The target was a BlaI family transcriptional regulator, a penicillinase repressor from Desulfitobacterium, and the starting design was an 81-residue helical minibinder.

Target sequence: MANKKVGLSDSEWKILKVLWEHYPLSCRQIENQLKEDTGWTRHDIFSFLKRMEVKGAVHRKEASPHHLYYPILDYQEAVADETRSFLKKLWDGNLGLMVSSMVREEKLGEKEIDELMKSLQEAKKGLGGELK

Starting binder: DDADDADDAADDEDEPDAVAGMRIGRRLMRLLVEEPGRASGATLVRLITRFLRRTQRLGLLTEAMLDDMRDVAEVYRRRLA

In silico complex, binder last:
């Protein structure tokens, strides 16, 4: 069974935020909320909503005269999943390799490295708080 | 294009941790991958510190992750000494 982890695009996030604040909305109402910011057409919004429905991010309710859309996912939980995925990408070598490049180019001196190590130690202490 | 921007202002405590973590993480990737050398070391450390704080509060950091990053930083600290 496929894992239902939600990976929403930036566009889908904009729609989810609108729904979170104003649900339920029709596709046209979502278009109107985002028209000045994006210029997306109703067809664009419909396509986004179809993909979001498949991902389990929104629920479409059949209604007259137009279908209505509800957000399914808790906003903070969905963003946390995206943040977790992004954090993993950074830690799988990208951040360490990039920091080493900055040191090689003399962007991180002794002061900056000491501050970084201090920040890492403080973050590590925060992890231990729950266990003790 | 200066690497300092308006988002370097005080961290917005009203912004949810998950949203802030994503925003800061995306900025770090851009500055480290797409525009290397643009940001000062002080700016990068400040962003990493904010990122660590937000992701730690979300429960997304592990001890192994932090130890790995510290080991990298320690190697370079020794090279500077």

All structures and binding effects described here came from computation rather than measurement.

The binder engaged the target's C-terminal helices. Its helix 2 ran along target residues from Val79 to Met98, while helix 3 reached target Leu87, Leu90, Leu116 and Ser119. Helix 4 lay against target Ile113, Met117 and Leu120, with salt bridges to Asp114 and Lys124. Each variant carried substitutions in the binder and was compared with the incumbent, the best design up to that point.

## Variant 1: positions 29 and 32

Met29Asp and Leu32Glu put acids on helix 2, where Met29 had rested on target Phe86 and Leu32 on target Met98. The pair left the predicted hold about as it was, and the starting design stayed. Asp29 kept its contact and added a salt bridge to target Lys89, while Glu32 lay against target Asn94 and Met98. The new ion pair may have offset the cost of placing charges beside nonpolar groups.

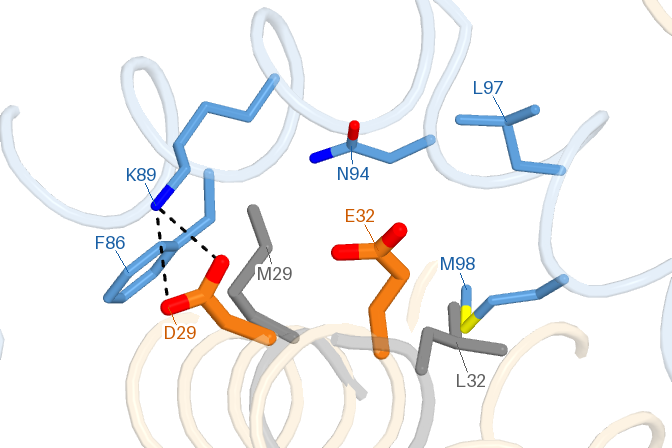
Met29Asp and Leu32Glu near target Phe86, Lys89, Asn94 and Met98, with old side chains in gray, new ones in orange and target residues in blue. Dashes in these pictures mark polar contacts in a single prediction; the text goes by what most predictions agree on, which may be fewer bonds.

## Variant 2: positions 29, 56, 58 and 63

Met29Leu came with Gln56Arg, Leu58His and Glu63Asp. Met29 had touched target Phe86, Gln56 had hydrogen-bonded to the target's Gly126 backbone, Leu58 had grazed the surface, and Glu63 had paired with target Lys124. Predicted association was disfavored relative to the incumbent. Leu29 extended to target Leu90 and Trp91, but Arg56 lost the hydrogen bond and the shorter Asp63 lost the salt bridge. Those polar losses plausibly outweighed the added packing.

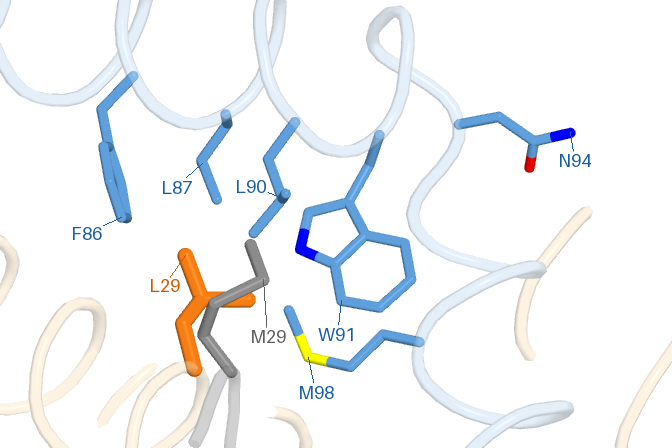
Met29Leu near target Phe86, Leu90 and Trp91.

## Variant 3: positions 48 and 70

Ile48Ala trimmed a helix 3 residue that had only brushed target Leu116, and Arg70Tyr removed a helix 4 positive charge from beside target Lys124. Predicted affinity was gained, and both substitutions were carried forward. The binder shifted, with Ala48 meeting target Met102. Tyr70 lay across target Met117, Leu120 and Gln121, hydrogen-bonding to the last. Trading charge repulsion for aromatic packing was a likely benefit, though the smaller Ala48 may also have helped.

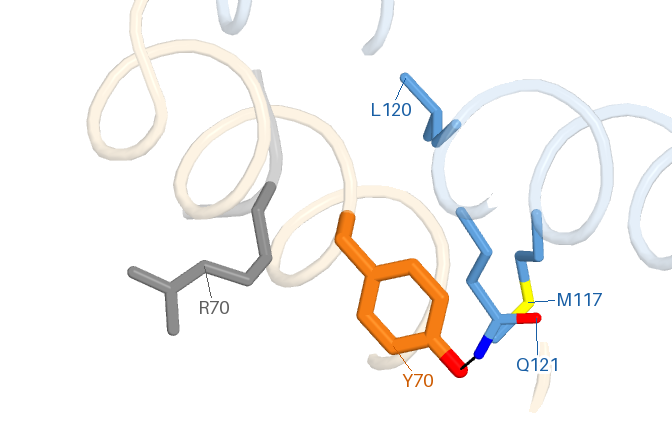
Arg70Tyr with target Met117, Leu120 and Gln121.

## Variant 4: positions 49 and 73

Thr49Val removed a helix 3 hydroxyl bonded to target Ser119, and Ala73Val enlarged a helix 4 residue facing target Ile113 and Met117. Together they were a large predicted setback. The binder moved, and although Val73 added target Leu116, Val49 scarcely reached the serine. The lost hydrogen bond, crowding by the branched Val73, or both could have been responsible.

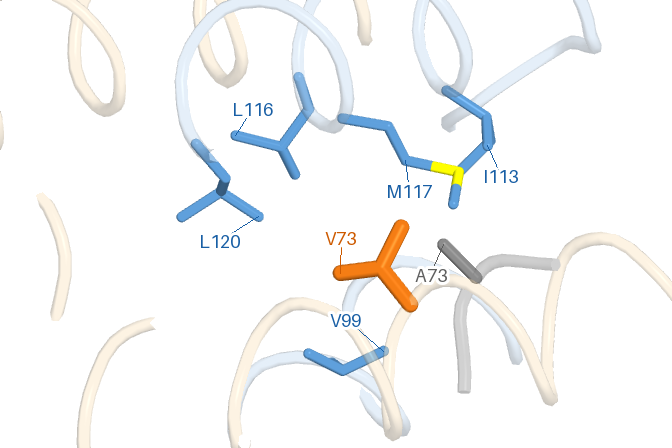
Ala73Val among target Ile113, Leu116 and Met117.

## Variant 5: positions 22, 29, 60 and 72

Met22Gln and Met29His changed helix 2 residues that had lain on target Glu82, Thr83 and Phe86, and on Leu90 and Trp91, respectively. Leu60Val altered a loop contact with target Arg84 and Leu87, and Val72Leu a helix 4 contact with target Val99 and Ser100. Predicted binding was enhanced, and all four entered the incumbent.

Gln22 hydrogen-bonded to target Thr83 and His29 to the target's Leu90 backbone, both while still packing. Val60 kept its partners, and Leu72 retained target Ser100. Adding polar bonds while preserving most of the packing may explain the gain, but no substitution was tested alone.

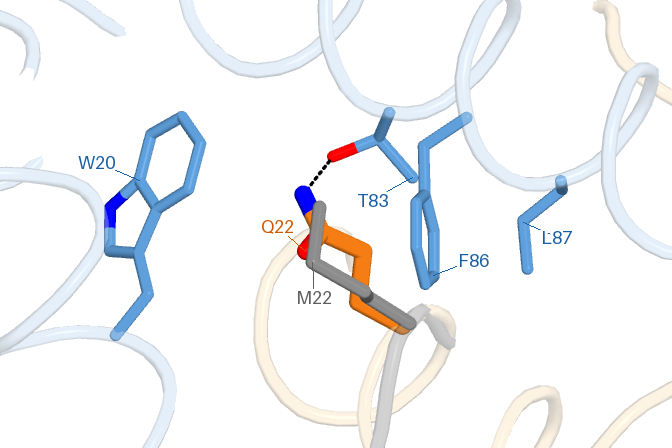
Met22Gln near target Thr83 and Phe86.

## Variant 6: positions 26, 69 and 76

Arg26Gln, Met69Tyr and Tyr76Phe came next. Arg26 had leaned on target Phe86, and Met69 on target Leu95, Gly96, Val99 and Leu120. Tyr76 had sat among target Val103, Glu106, Leu108 and Ile113, hydrogen-bonded to the Leu108 backbone. The variant showed a large loss of predicted affinity.

In the shifted pose, Gln26 made little contact, and Tyr69 bonded to target Asp92 but left Gly96 and Val99. Phe76 lacked the hydroxyl for the backbone bond. Losing that anchor and fitting a rigid ring at 69 were both plausible costs.

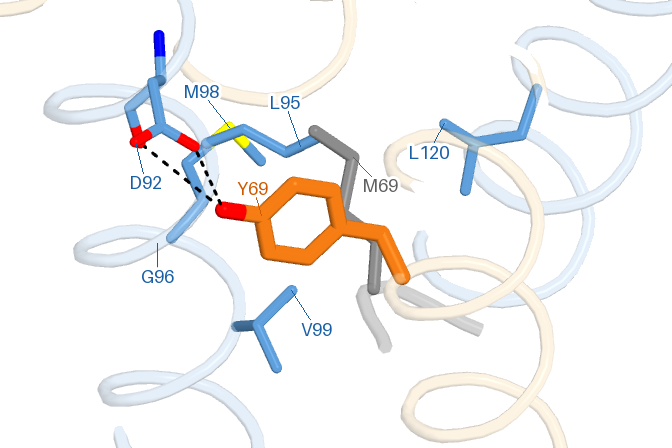
Met69Tyr near target Asp92, Leu95, Val99 and Leu120.

## Variant 7: positions 22, 63, 76 and 77

Gln22Phe, Glu63Lys, Tyr76Leu and Arg77Met replaced four polar partners of the target. Gln22 had bonded to its Thr83, Glu63 to Lys124, Tyr76 to the Leu108 backbone, and Arg77 to Glu110 and Asp114. The predicted hold became far looser. No reliable pose emerged, so new contacts could not be assigned. Removing so many polar links, and probably bringing like charges together at target Lys124, may have been too much.

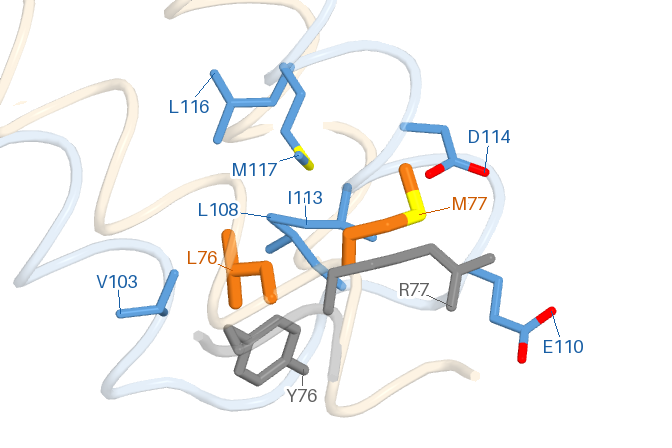
Arg77Met and Tyr76Leu laid onto the earlier design's pose, near target Leu108, Glu110, Ile113 and Asp114.

## Variant 8: positions 1, 32 and 44

Asp1Gln changed a terminus with no lasting target contact. Leu32Ile altered a contact with target Ser101 and Met102, and Leu44Phe enlarged a helix 3 residue that had skimmed target Met102 and Glu105. The model favored association with the incumbent over this variant. Phe44 reached target Leu95, Met98, Val99 and Met102, and Ile32 moved to target Leu90, Leu95 and Met98. However, binder Gln22 and Arg26 came off target Phe86, suggesting that the new packing displaced useful contacts.

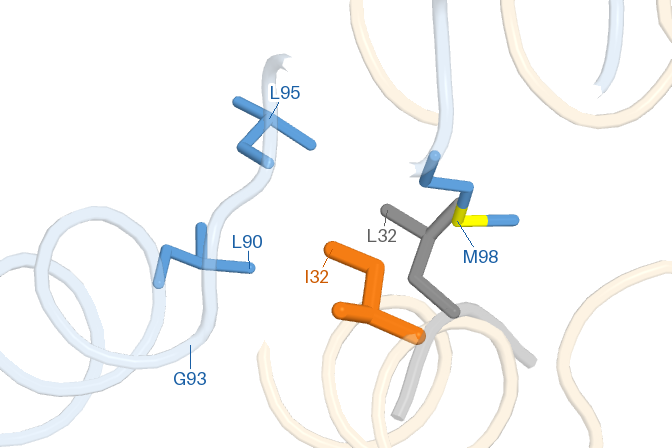
Leu32Ile near target Leu90, Leu95 and Met98.

## Variant 9: positions 21 and 34

Gly21Ala and Glu34Asp both fell in helix 2, where Gly21 had grazed target Leu87 and Glu34 had no steady partner. Predicted affinity was essentially neither gained nor lost, so the incumbent stood. Ala21 only brushed target Phe86 and Asp34 stayed free, consistent with peripheral roles. Elsewhere, gains and losses appeared to balance.

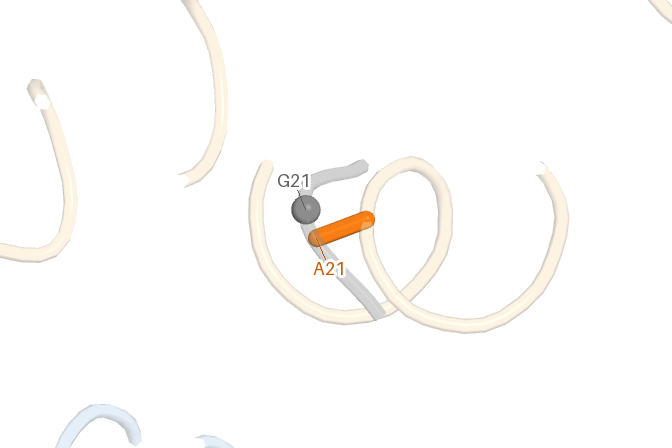
Gly21Ala, with no target residue close enough to be drawn.

## Variant 10: positions 36, 41 and 51

Pro36Ile and Gly41Ala changed residues at the loop and helix 3 that had lightly touched target Glu105 and the Lys107 region, respectively. Phe51Leu removed a ring seated on target Leu87, Leu95 and Met98. The prediction was a severe setback, with no dependable pose. Leucine may have underfilled the hydrophobic site, or replacing proline and glycine may have disturbed the approach to helix 3.

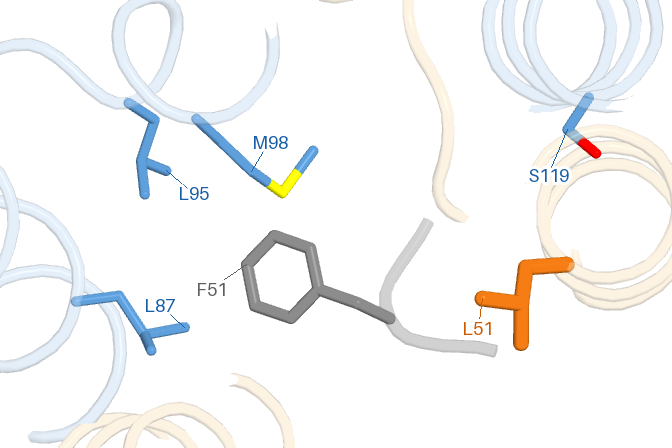
Phe51Leu laid onto the earlier design's pose, near target Leu87, Leu95 and Met98.

## Variant 11: positions 76 and 80

Tyr76Leu and Leu80Ile altered the end of helix 4, where Tyr76 had packed widely and bonded to the target's Leu108 backbone, and Leu80 had covered target Gly109 and Glu110. Predicted binding was greatly diminished. The binder shifted, leaving Leu76 on target Met102 alone and Ile80 on Glu110. Every variant lacking Tyr76 had fared much worse, which implicated its hydroxyl and ring, although other substitutions always accompanied the change.

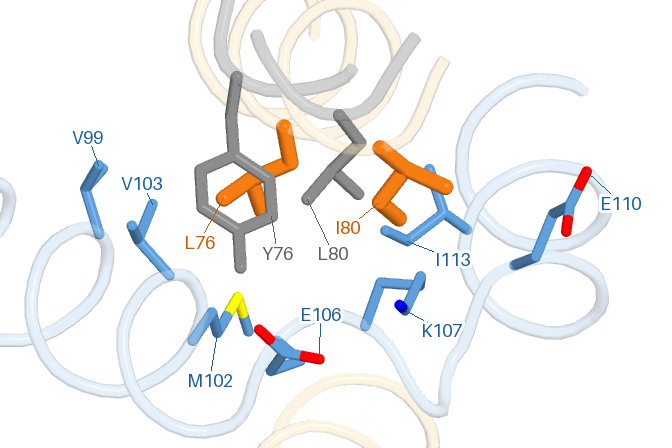
Tyr76Leu and Leu80Ile near target Met102, Val103, Glu110 and Ile113.

## Variant 12: positions 21, 55 and 77

Gly21Ala returned with Thr55Leu and Arg77His. Gly21 and helix 3's Thr55 had barely reached target Leu87, while Arg77 had packed on target Ile113 and Met117 and formed salt bridges to Glu110 and Asp114. The variant gave a predicted affinity gain, and all three were kept.

Leu55 now packed against target Leu87, a natural hydrophobic match. His77 gave up the salt bridges but kept the Ile113 and Met117 contacts and hydrogen-bonded to target Asp114. Since Ala21 stayed peripheral and had been part of a neutral pair, the benefit more likely came from Leu55 or His77.

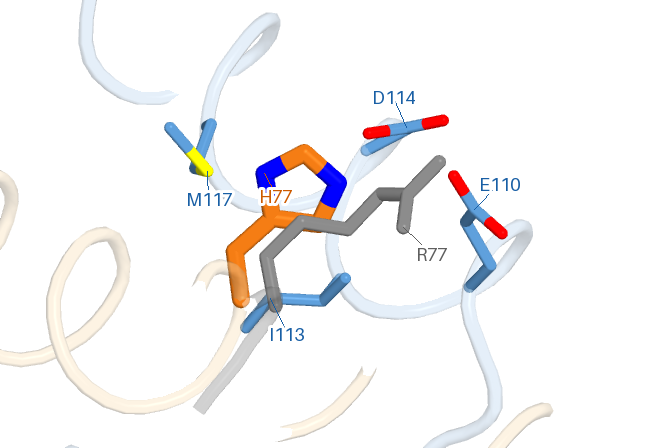
Arg77His with target Glu110, Ile113, Asp114 and Met117.

## Variant 13: positions 32, 60, 72 and 79

Leu32Phe, Val60Met, Leu72Thr and Arg79Trp were combined. Leu32 had touched target Ser101 and Met102, Val60 target Ala80, Thr83 and Arg84, and Leu72 target Gly96. Arg79 had no steady partner. The predicted hold was much looser. Phe32 added target Trp91 and Glu105, Met60 lost Ala80, Thr72 moved to Val99, and Trp79 remained unengaged. These modest changes did not explain so large a drop.

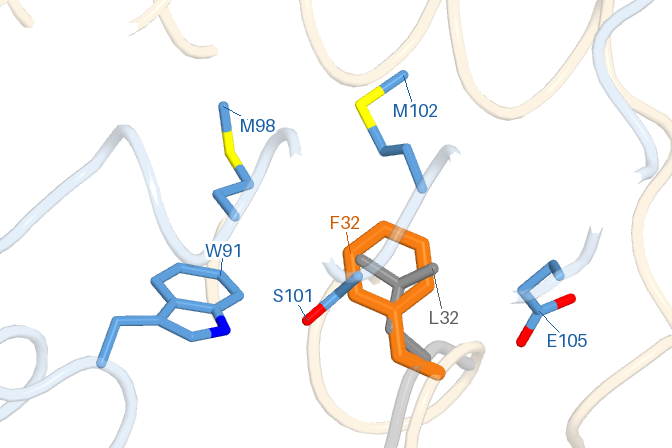
Leu32Phe near target Trp91, Ser101, Met102 and Glu105.

## Variant 14: positions 22, 60, 75 and 77

Gln22Met, Val60Leu and His77Arg restored starting residues, alongside Val75Phe at a position without steady contact. Gln22 had rested on target Phe86, Val60 on target Ala80, Thr83 and Arg84, and His77 on target Ile113 and Met117, with a bond to Asp114. Predicted association was less favorable than the incumbent's.

Arg77 regained its salt bridges and Met22 added target Thr83, but Leu60 kept only Thr83, and binder Tyr76 lost its bond to the target's Leu108 backbone. The restored ion pairs apparently did not compensate.

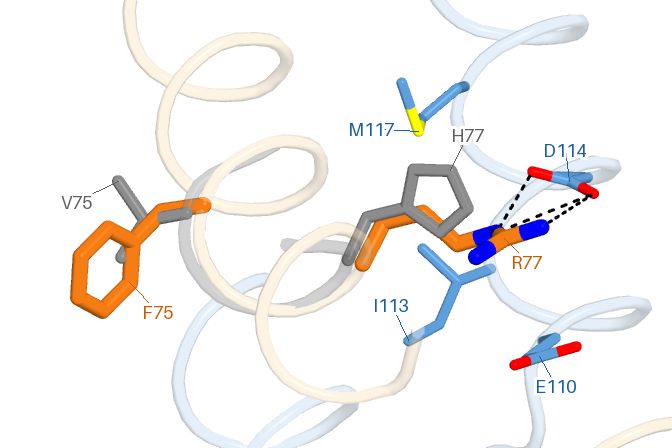
His77Arg and Val75Phe, with target Glu110, Ile113, Asp114 and Met117.

## Variant 15: positions 32, 60 and 69

Leu32Lys, Val60Ser and Met69Phe replaced nonpolar residues lying on the target: Leu32 on Ser101 and Met102, Val60 on Ala80, Thr83 and Arg84, and Met69 on Leu95, Val99 and Leu120. Predicted affinity fell sharply, and the binder could not be placed with confidence. Both aromatic replacements of Met69 had now accompanied large losses, suggesting a need for flexibility there, though Lys32 and Ser60 may also have cost packing.

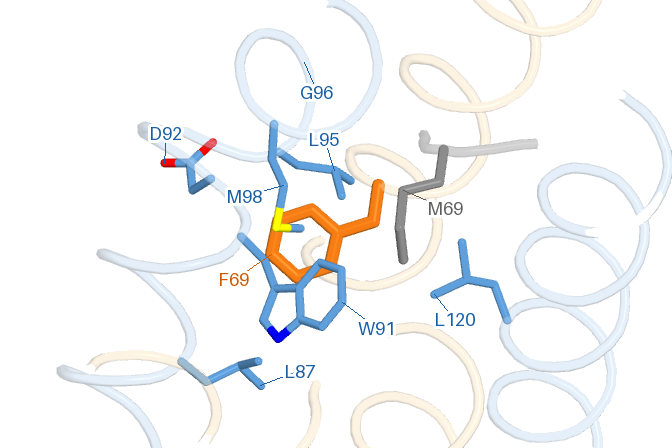
Met69Phe near target Leu95, Gly96 and Leu120.

## Variant 16: positions 45 and 66

Val45Leu lengthened a helix 3 residue nestled among target Leu108, Glu112, Glu115 and Leu116. Leu66Arg charged a helix 4 residue lying on target Ala123, Lys124 and Leu127. This was a major predicted setback, without a trustworthy pose. Leu45 may have crowded its site, and Arg66 would probably have put positive charge beside the target's lysine.

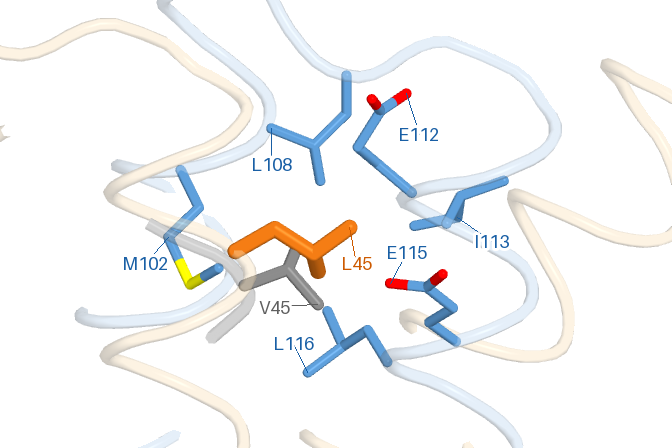
Val45Leu laid onto the earlier design's pose, near target Leu108, Glu112, Glu115 and Leu116.

## The resulting design

Variant 12 was the best overall, with a confidently modelled interface and far better predicted binding than the start. It carried Gly21Ala, Met22Gln, Met29His, Ile48Ala, Thr55Leu, Leu60Val, Arg70Tyr, Val72Leu and Arg77His.

Final binder: DDADDADDAADDEDEPDAVAAQRIGRRLHRLLVEEPGRASGATLVRLATRFLRRLQRLGVLTEAMLDDMYDLAEVYHRRLA

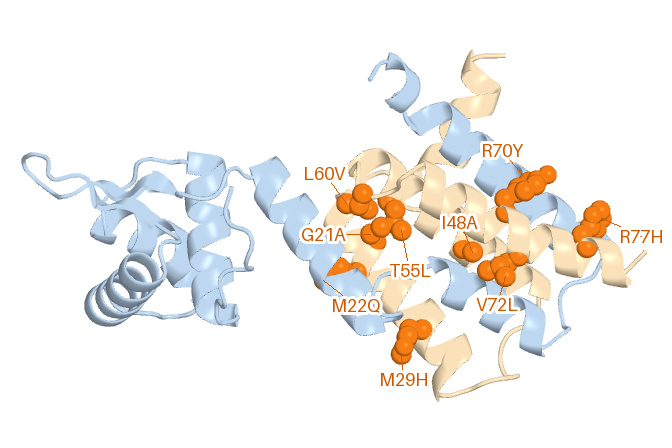
The final complex, with the target in pale blue, the binder in pale orange and the side chains that differ from the start as orange spheres.

The predictions favored a fitted hydrophobic interface, though grouped substitutions left individual contributions uncertain. On the binder, that meant aromatic Phe51 and aliphatic Leu55 against target Leu87, flexible Met69 against target Leu95, Val99 and Leu120, and Tyr70 over target Met117 and Gln121. Compact side chains suited binder positions 45, 48, 60 and 73, and leucine suited 32 and 66.

They also favored binder residues that packed and hydrogen-bonded at once: Tyr76, His29 and Gln56 with the target backbone at Leu108, Leu90 and Gly126, Thr49 with target Ser119, and His77 with target Asp114. Target Lys124 was best met by the binder's acidic Glu63 and Asp67. The models argued against positive charge near that lysine, replacing Tyr76, rings at position 69, and added bulk that won local contacts while displacing the rest of the binder.